# Reshaping a nanobody against an OB-fold protein from Klebsiella

The target is an OB-fold protein from Klebsiella, and the binder is a nanobody.

Target sequence: LRMNMMISYQELVRTFPSSLSEFSAQEIFDAYSANTVAADKQFKGKWLIISGKVGDINTDITNSAYVAFSVDDSFNSPQASFIESEEDKLANLRQGQYVKAICIGNGDIAKTPMLKNCTLVE

Starting nanobody, numbered straight along its chain: QVQLVESGGGSVQAGGSLRLSCAASGNTSSILIMGWFRQAPGKEREGVAALITKVLVTYYADSVKGRFTVSLDNAKNTVYLQMNSLKPEDTALYYCAAKLLRSGRSRYNFGDMDYWGQGTQVTVSA

A model of the two together, with the target as the first chain:
Amino acid sequence: LRMNMMISYQELVRTFPSSLSEFSAQEIFDAYSANTVAADKQFKGKWLIISGKVGDINTDITNSAYVAFSVDDSFNSPQASFIESEEDKLANLRQGQYVKAICIGNGDIAKTPMLKNCTLVE
Amino acid sequence: QVQLVESGGGSVQAGGSLRLSCAASGNTSSILIMGWFRQAPGKEREGVAALITKVLVTYYADSVKGRFTVSLDNAKNTVYLQMNSLKPEDTALYYCAAKLLRSGRSRYNFGDMDYWGQGTQVTVSA
């Protein structure tokens, strides 16, 4: 009996140089909680979709609107700052509502993941 | 649920310019990525340019970078491809394509589109 892996499972992906990855807020939180250097290599400076439940909607000291996502740690919930034109949409969000946003990863502050330039997509 | 209609193709001499248009209709609010692809006779279809509709980030194949520009008019749900400094090698059937935002998907490859137009011919003579 010669049952070996004789079949290539490589899917030939037509080359176009880009993709857009989606991560849950919990995944991003877990990555920064485990290793901020590795998480920065994965997220910082990159466009990505973040998805999750809204934990809080607030403004920072500069009056920029942000969403803090619900995760297992209320002190280190990922924070996504939105562009000014999205403020009316943010005003309509509710705690617990599931949302998706396109953002740029912006590192962390004391293991709290930060995202910027966000636009709601769902 | 999405229909894409290309226009603006034609024949030009090398060094010339053309502007392609792609009008999207139907459930356009779910469109995440729009792109342009082309296929020359006897060759595989290849990606030319793409954009992420909500943030207007653009991507280009190396062969067209600096010569082609993709843009979006949200009010008209129309994506454009401005093609400058055209070469005979740009001769192809050009397709508009769209990829939707979908539940459960964790990666959106720009080369794997959900909807395709019927194409518009671009012919560049020497």

Nothing here has been measured: the structures come from a prediction model, and each effect on binding is a computational judgment drawn from how that model rates the interface.

## F to W at position 110

This replacement is predicted to be damaging, and the starting design remains the running best. F110 sits in CDR3, where its ring lies against the target's F16, S18, S19 and L20 while its backbone hydrogen-bonds with the backbone of S18. W110 keeps F16, S18 and S19 but loses L20, and its side chain now hydrogen-bonds to the backbone of S18. Nearby, the nanobody's Y59 lets go of S18. Tryptophan is larger than phenylalanine, and the extra bulk probably suits this site less well.

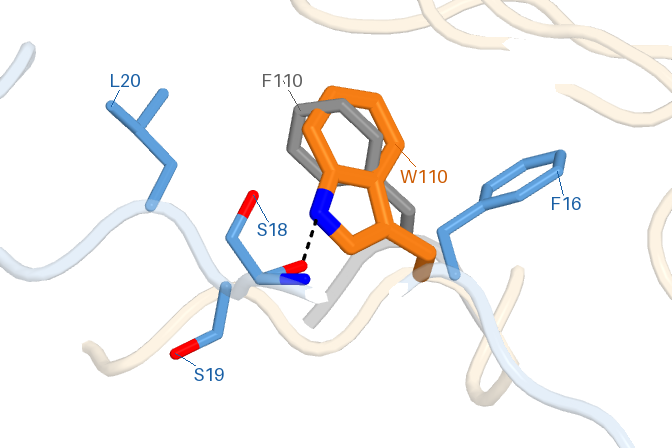
Close-up of F110W, with the old binder laid onto the new pose: old side chain gray, new one orange, and target residues F16, S18, S19 and L20 blue. The close-ups each come from a single predicted structure, whose polar contacts are dashed; a bond that most other predictions lack is treated as absent in the text.

## F to I at position 110

With isoleucine at the same CDR3 position, the mutant scores far below the running best, which stays unchanged. I110 still touches the target's F16, S18 and S19, but the contact with L20 and the backbone hydrogen bond with S18 are both gone. Isoleucine is hydrophobic but has no aromatic ring, so a likely reading is that greasiness alone does not replace what phenylalanine offers here.

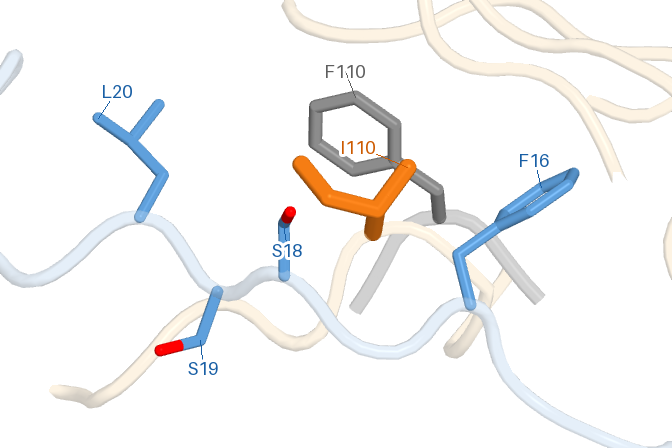
Close-up of F110I, with target residues F16, S18, S19 and L20.

## S to V at position 103

The model calls this mutant damaging, so S103 stays. This CDR3 serine only grazes the target's K100, and the valine that takes its place makes no lasting contact with the target at all. Valine swaps a small polar group for a hydrophobic one, but so slight a change in contacts does not really explain the drop.

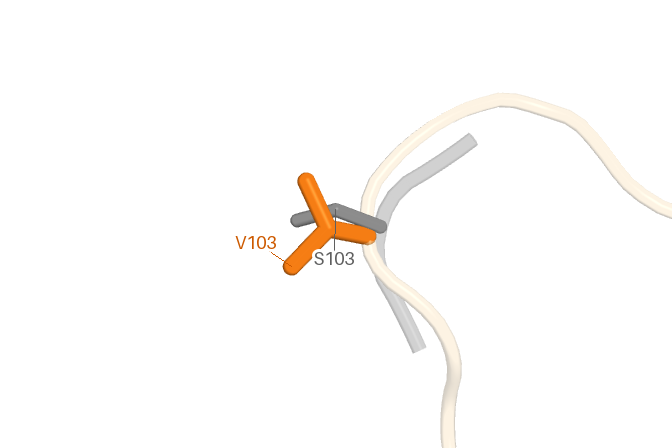
Close-up of S103V, with the old binder laid onto the new pose and no target residue near enough to be drawn.

## Y to F at position 108 with G to D at position 111

Together, these two CDR3 replacements are predicted to be severely damaging, and neither is kept. In the running best, Y108 rests on the target's L20 and I49 and pairs backbone to backbone with L20, while G111 makes only a glancing contact with F16. The mutant's interface is not modelled reliably enough to say what F108 or D111 touches. One replacement removes a hydroxyl and the other adds a negative charge, and this pair cannot show which matters more.

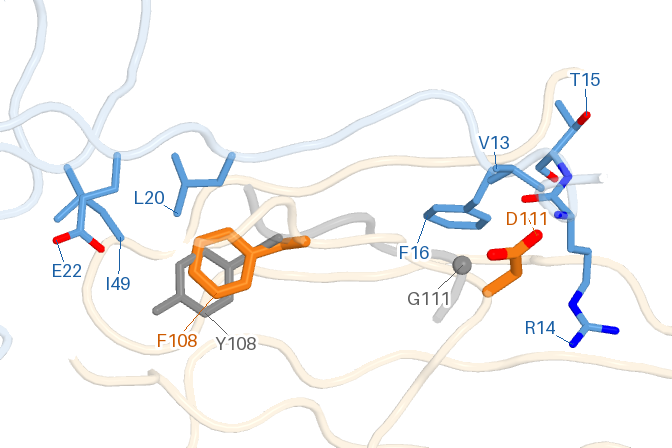
Close-up of Y108F and G111D, with the mutant laid onto the earlier design's pose and target residues V13, R14, T15, F16, L20, E22 and I49.

## Y to D at position 59 with F to M at position 110

This double mutant also falls far below the running best, which carries on without it. Y59, in CDR2, sits against the target's S18, close to where F110 makes its own contacts with F16, S18, S19 and L20. The pair trades two aromatic side chains for a charged one and a flexible, non-aromatic one. Losing both rings at once may well be costly, but no trustworthy new contacts are available, and the blame cannot be divided between them.

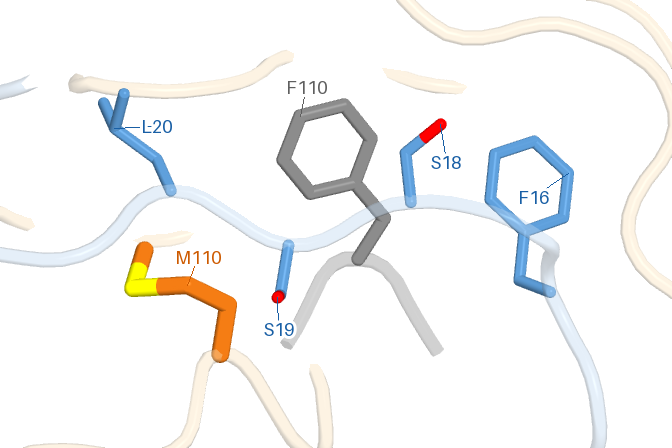
Close-up of F110M, with the mutant laid onto the earlier design's pose and target residues F16, S18, S19 and L20.

## F to Y at position 110

Tyrosine at 110 is predicted to be damaging, and phenylalanine is retained. Y110 still reaches the target's F16, S19 and L20 and adds P17, but it gives up S18, including the backbone hydrogen bond. The nanobody's Y59 shifts as well, from S18 to P17. Since tyrosine keeps the aromatic ring, its added polar hydroxyl is the likeliest source of the trouble.

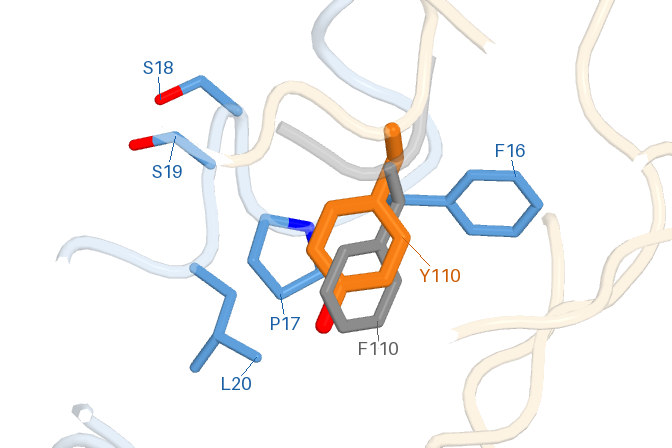
Close-up of F110Y, with the old binder laid onto the new pose and target residues F16, P17, S18, S19 and L20.

## V to I at position 55 with Y to F at position 108

The combination is heavily damaging by the model's reckoning, so V55 and Y108 both remain. V55 is a CDR2 residue lying against the target's W47 and I102, and Y108 covers L20 and I49 from CDR3. Neither new side chain is placed with any certainty. Isoleucine is only slightly larger than valine and phenylalanine lacks only tyrosine's hydroxyl, yet the result does not reveal which of these small changes hurts, or whether both do.

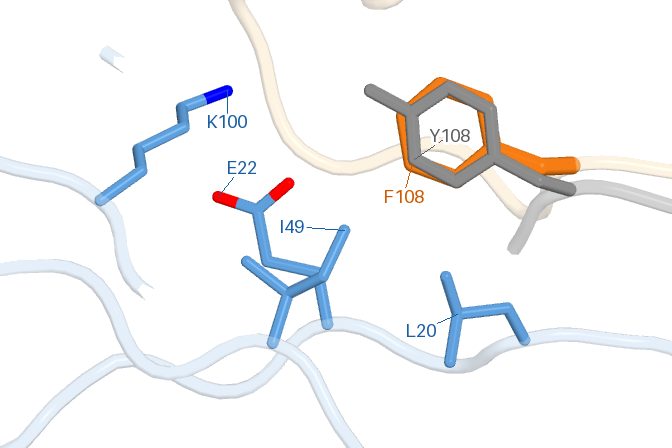
Close-up of Y108F, with the mutant laid onto the earlier design's pose and target residues L20, E22, I49 and K100.

## N to T at position 109

This mutant scores below the running best, and N109 is kept. The CDR3 asparagine makes light contact with the target's S18 and S19, and the threonine does just the same. Elsewhere the nanobody's V55 even picks up a contact with the target's T119. Nothing in these contacts accounts for the lower score.

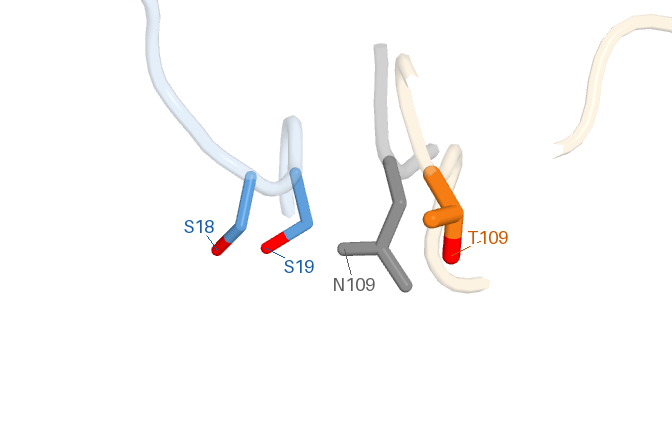
Close-up of N109T, with the old binder laid onto the new pose and target residues S18 and S19.

## V to A at position 57 with R to T at position 107

This pair is predicted to be advantageous, and both replacements are carried forward in a new running best. A57, in CDR2, still rests on the target's W47, as V57 did. In CDR3, R107 hydrogen-bonds to S19, whereas T107 hydrogen-bonds to S21 instead. Two more contacts appear: the nanobody's F37 against F16, and its K54 against I102. Threonine is small and polar, a plausible partner for a serine, but the two replacements arrive together and the gain cannot be credited to either one.

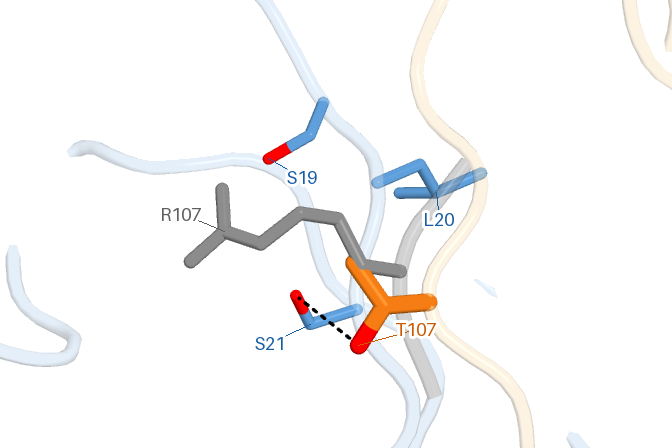
Close-up of R107T, with target residues S19, L20 and S21.

## T to E at position 107

Glutamate here is predicted to be tolerated: the mutant scores level with the running best, which keeps T107. E107 holds the hydrogen bond to the target's S21 and adds one to S19. Both side chains are polar and can hydrogen-bond to serine, which may be why they score alike. The additional bond brings no predicted gain.

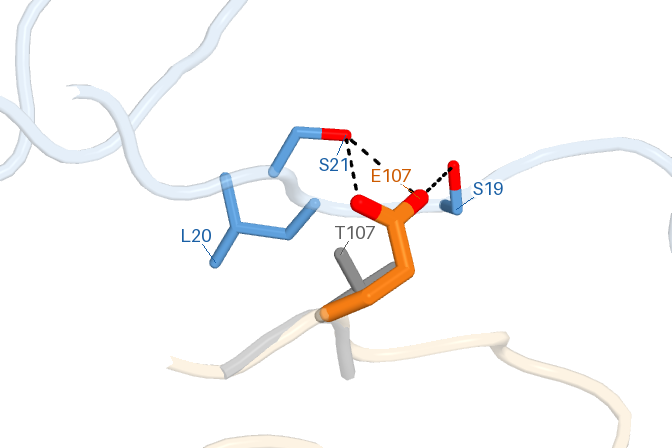
Close-up of T107E, with target residues S19, L20 and S21.

## K to N at position 54

The model puts this mutant below the running best, so K54 stays. The CDR2 lysine lies along the target's I102. N54 makes only faint contact with I102, T119, L120 and V121, and although V55 gains T119, the nanobody's F37 loses its hold on F16. Asparagine is shorter than lysine and lacks its long hydrocarbon stretch, so it probably covers this largely hydrophobic patch less well.

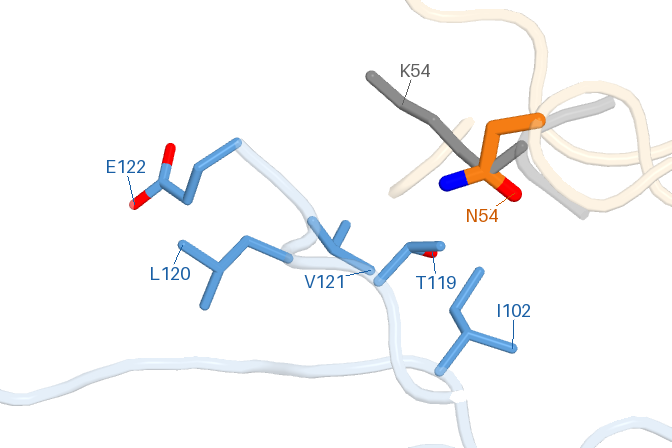
Close-up of K54N, with target residues I102, T119, L120, V121 and E122.

## Y to T at position 108

Threonine at 108 is predicted to be damaging, leaving Y108 in place. T108 preserves the backbone pairing with the target's L20 and still touches that leucine, but it no longer reaches I49. The small side chain has no ring to spread over the hydrophobic surface, which is the probable cost.

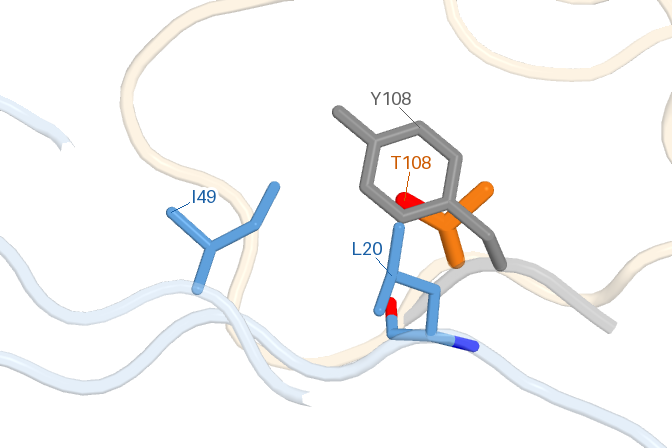
Close-up of Y108T, with target residues L20 and I49.

## R to E at position 105

Reversing the charge at this CDR3 position is predicted to be advantageous, and E105 joins A57 and T107 in the running best. The contacts alone would suggest otherwise. R105 hydrogen-bonds to the backbone of the target's E22 and forms a salt bridge with E27, while E105 merely brushes E22. The hydrogen bond from the nanobody's G104 backbone to K100 disappears too. The improvement therefore goes unexplained.

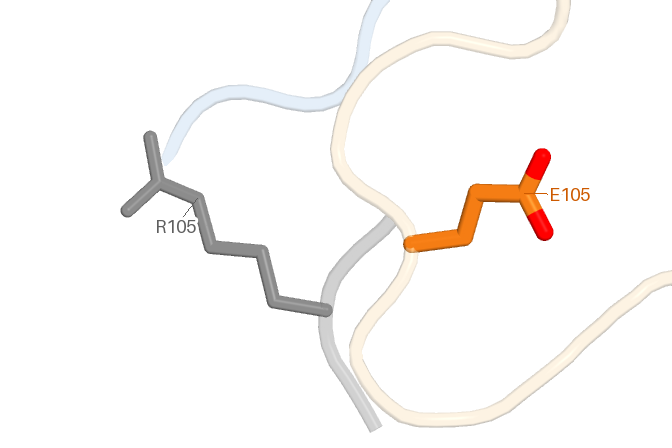
Close-up of R105E, with the old binder laid onto the new pose and no target residue near enough to be drawn.

## G to D at position 111

On its own in the current design, this replacement is predicted to be neutral, and G111 is kept. Where the glycine grazes the target's F16, D111 forms a salt bridge with R14, as opposite charges can. At the same time, the nanobody's T107 loses its hydrogen bond to S21. The gain and the loss may roughly cancel.

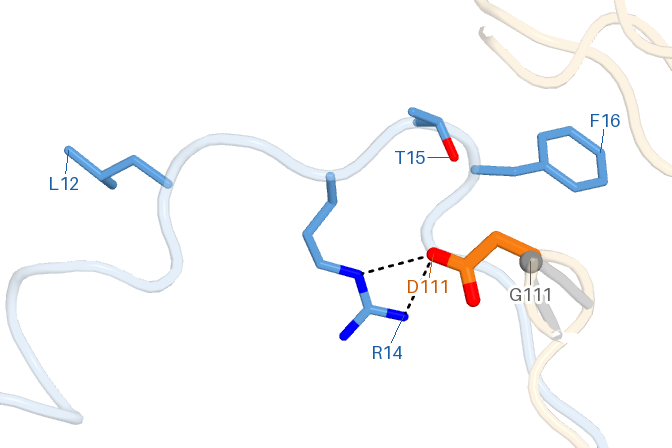
Close-up of G111D, with target residues L12, R14, T15 and F16.

## L to I at position 100 with G to D at position 111

This double mutant scores about the same as the running best, and neither replacement is adopted. In CDR3, L100 makes no lasting contact with the target, and nor does I100, a side chain of similar size and greasiness. D111 sits against the target's R14, this time without a clear salt bridge, and the nanobody's K54 gains V121. These modest shifts fit a neutral result.

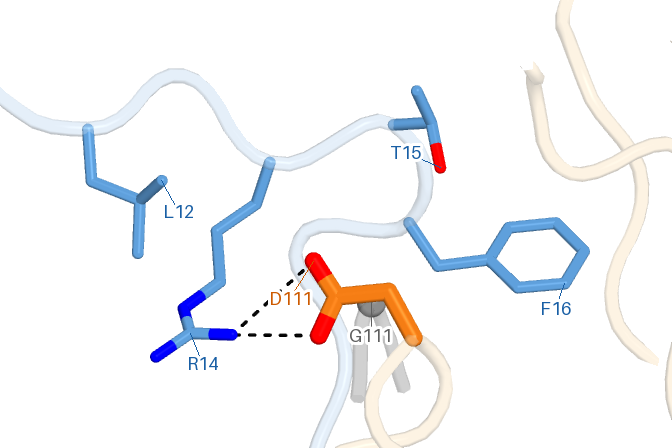
Close-up of G111D, with target residues L12, R14, T15 and F16.

## The overall best

The best design carries V to A at position 57, R to E at position 105 and R to T at position 107. It is predicted to be far better than the starting nanobody, though its modelled interface earns only moderate confidence.

Best design: QVQLVESGGGSVQAGGSLRLSCAASGNTSSILIMGWFRQAPGKEREGVAALITKVLATYYADSVKGRFTVSLDNAKNTVYLQMNSLKPEDTALYYCAAKLLRSGESTYNFGDMDYWGQGTQVTVSA

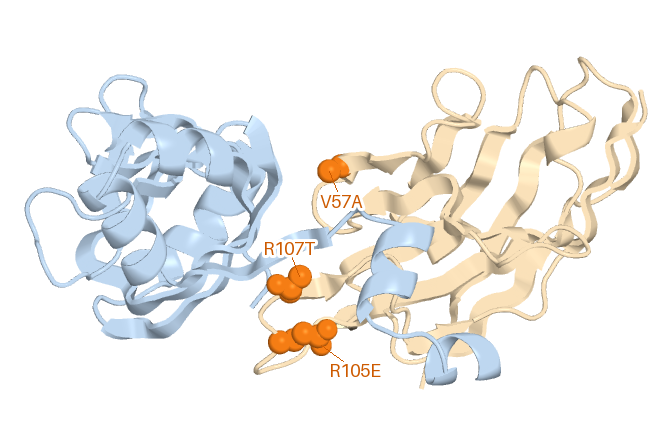
The whole final complex, with the target pale blue, the binder pale orange, and the side chains that differ from the start shown as orange spheres.

## What this target wants from a binder

The predictions favor a CDR3 that lines up with the target's S18 to E22 stretch. In the best design, S106, Y108 and F110 make backbone hydrogen bonds with E22, L20 and S18 respectively.

Position 110 wants phenylalanine. Tryptophan and tyrosine both score lower, isoleucine much lower, and methionine fails badly alongside a change at 59. The site seems to need an aromatic ring, but not a larger or more polar one. Position 108 favors tyrosine: threonine loses ground, and phenylalanine appears only in two heavily damaging pairs, so its own effect stays open.

CDR2 supplies the hydrophobic cover. I52 meets L20, A50 meets F16, and V55 and A57 meet W47. Small or medium greasy side chains suit these places in the model, though none is tested alone. At 54, a long lysine is preferred to a short asparagine.

Position 107 wants a polar side chain that can reach the target's serines; threonine and glutamate do equally well. Glutamate is favored over arginine at 105, for reasons the contacts do not show. Position 111 accepts glycine or aspartate.

What to avoid is trimming or swapping the aromatic residues at 108 and 110, and assuming that quiet positions are free to change: S103 and N109 touch the target only lightly, yet the one replacement tried at each is predicted to hurt.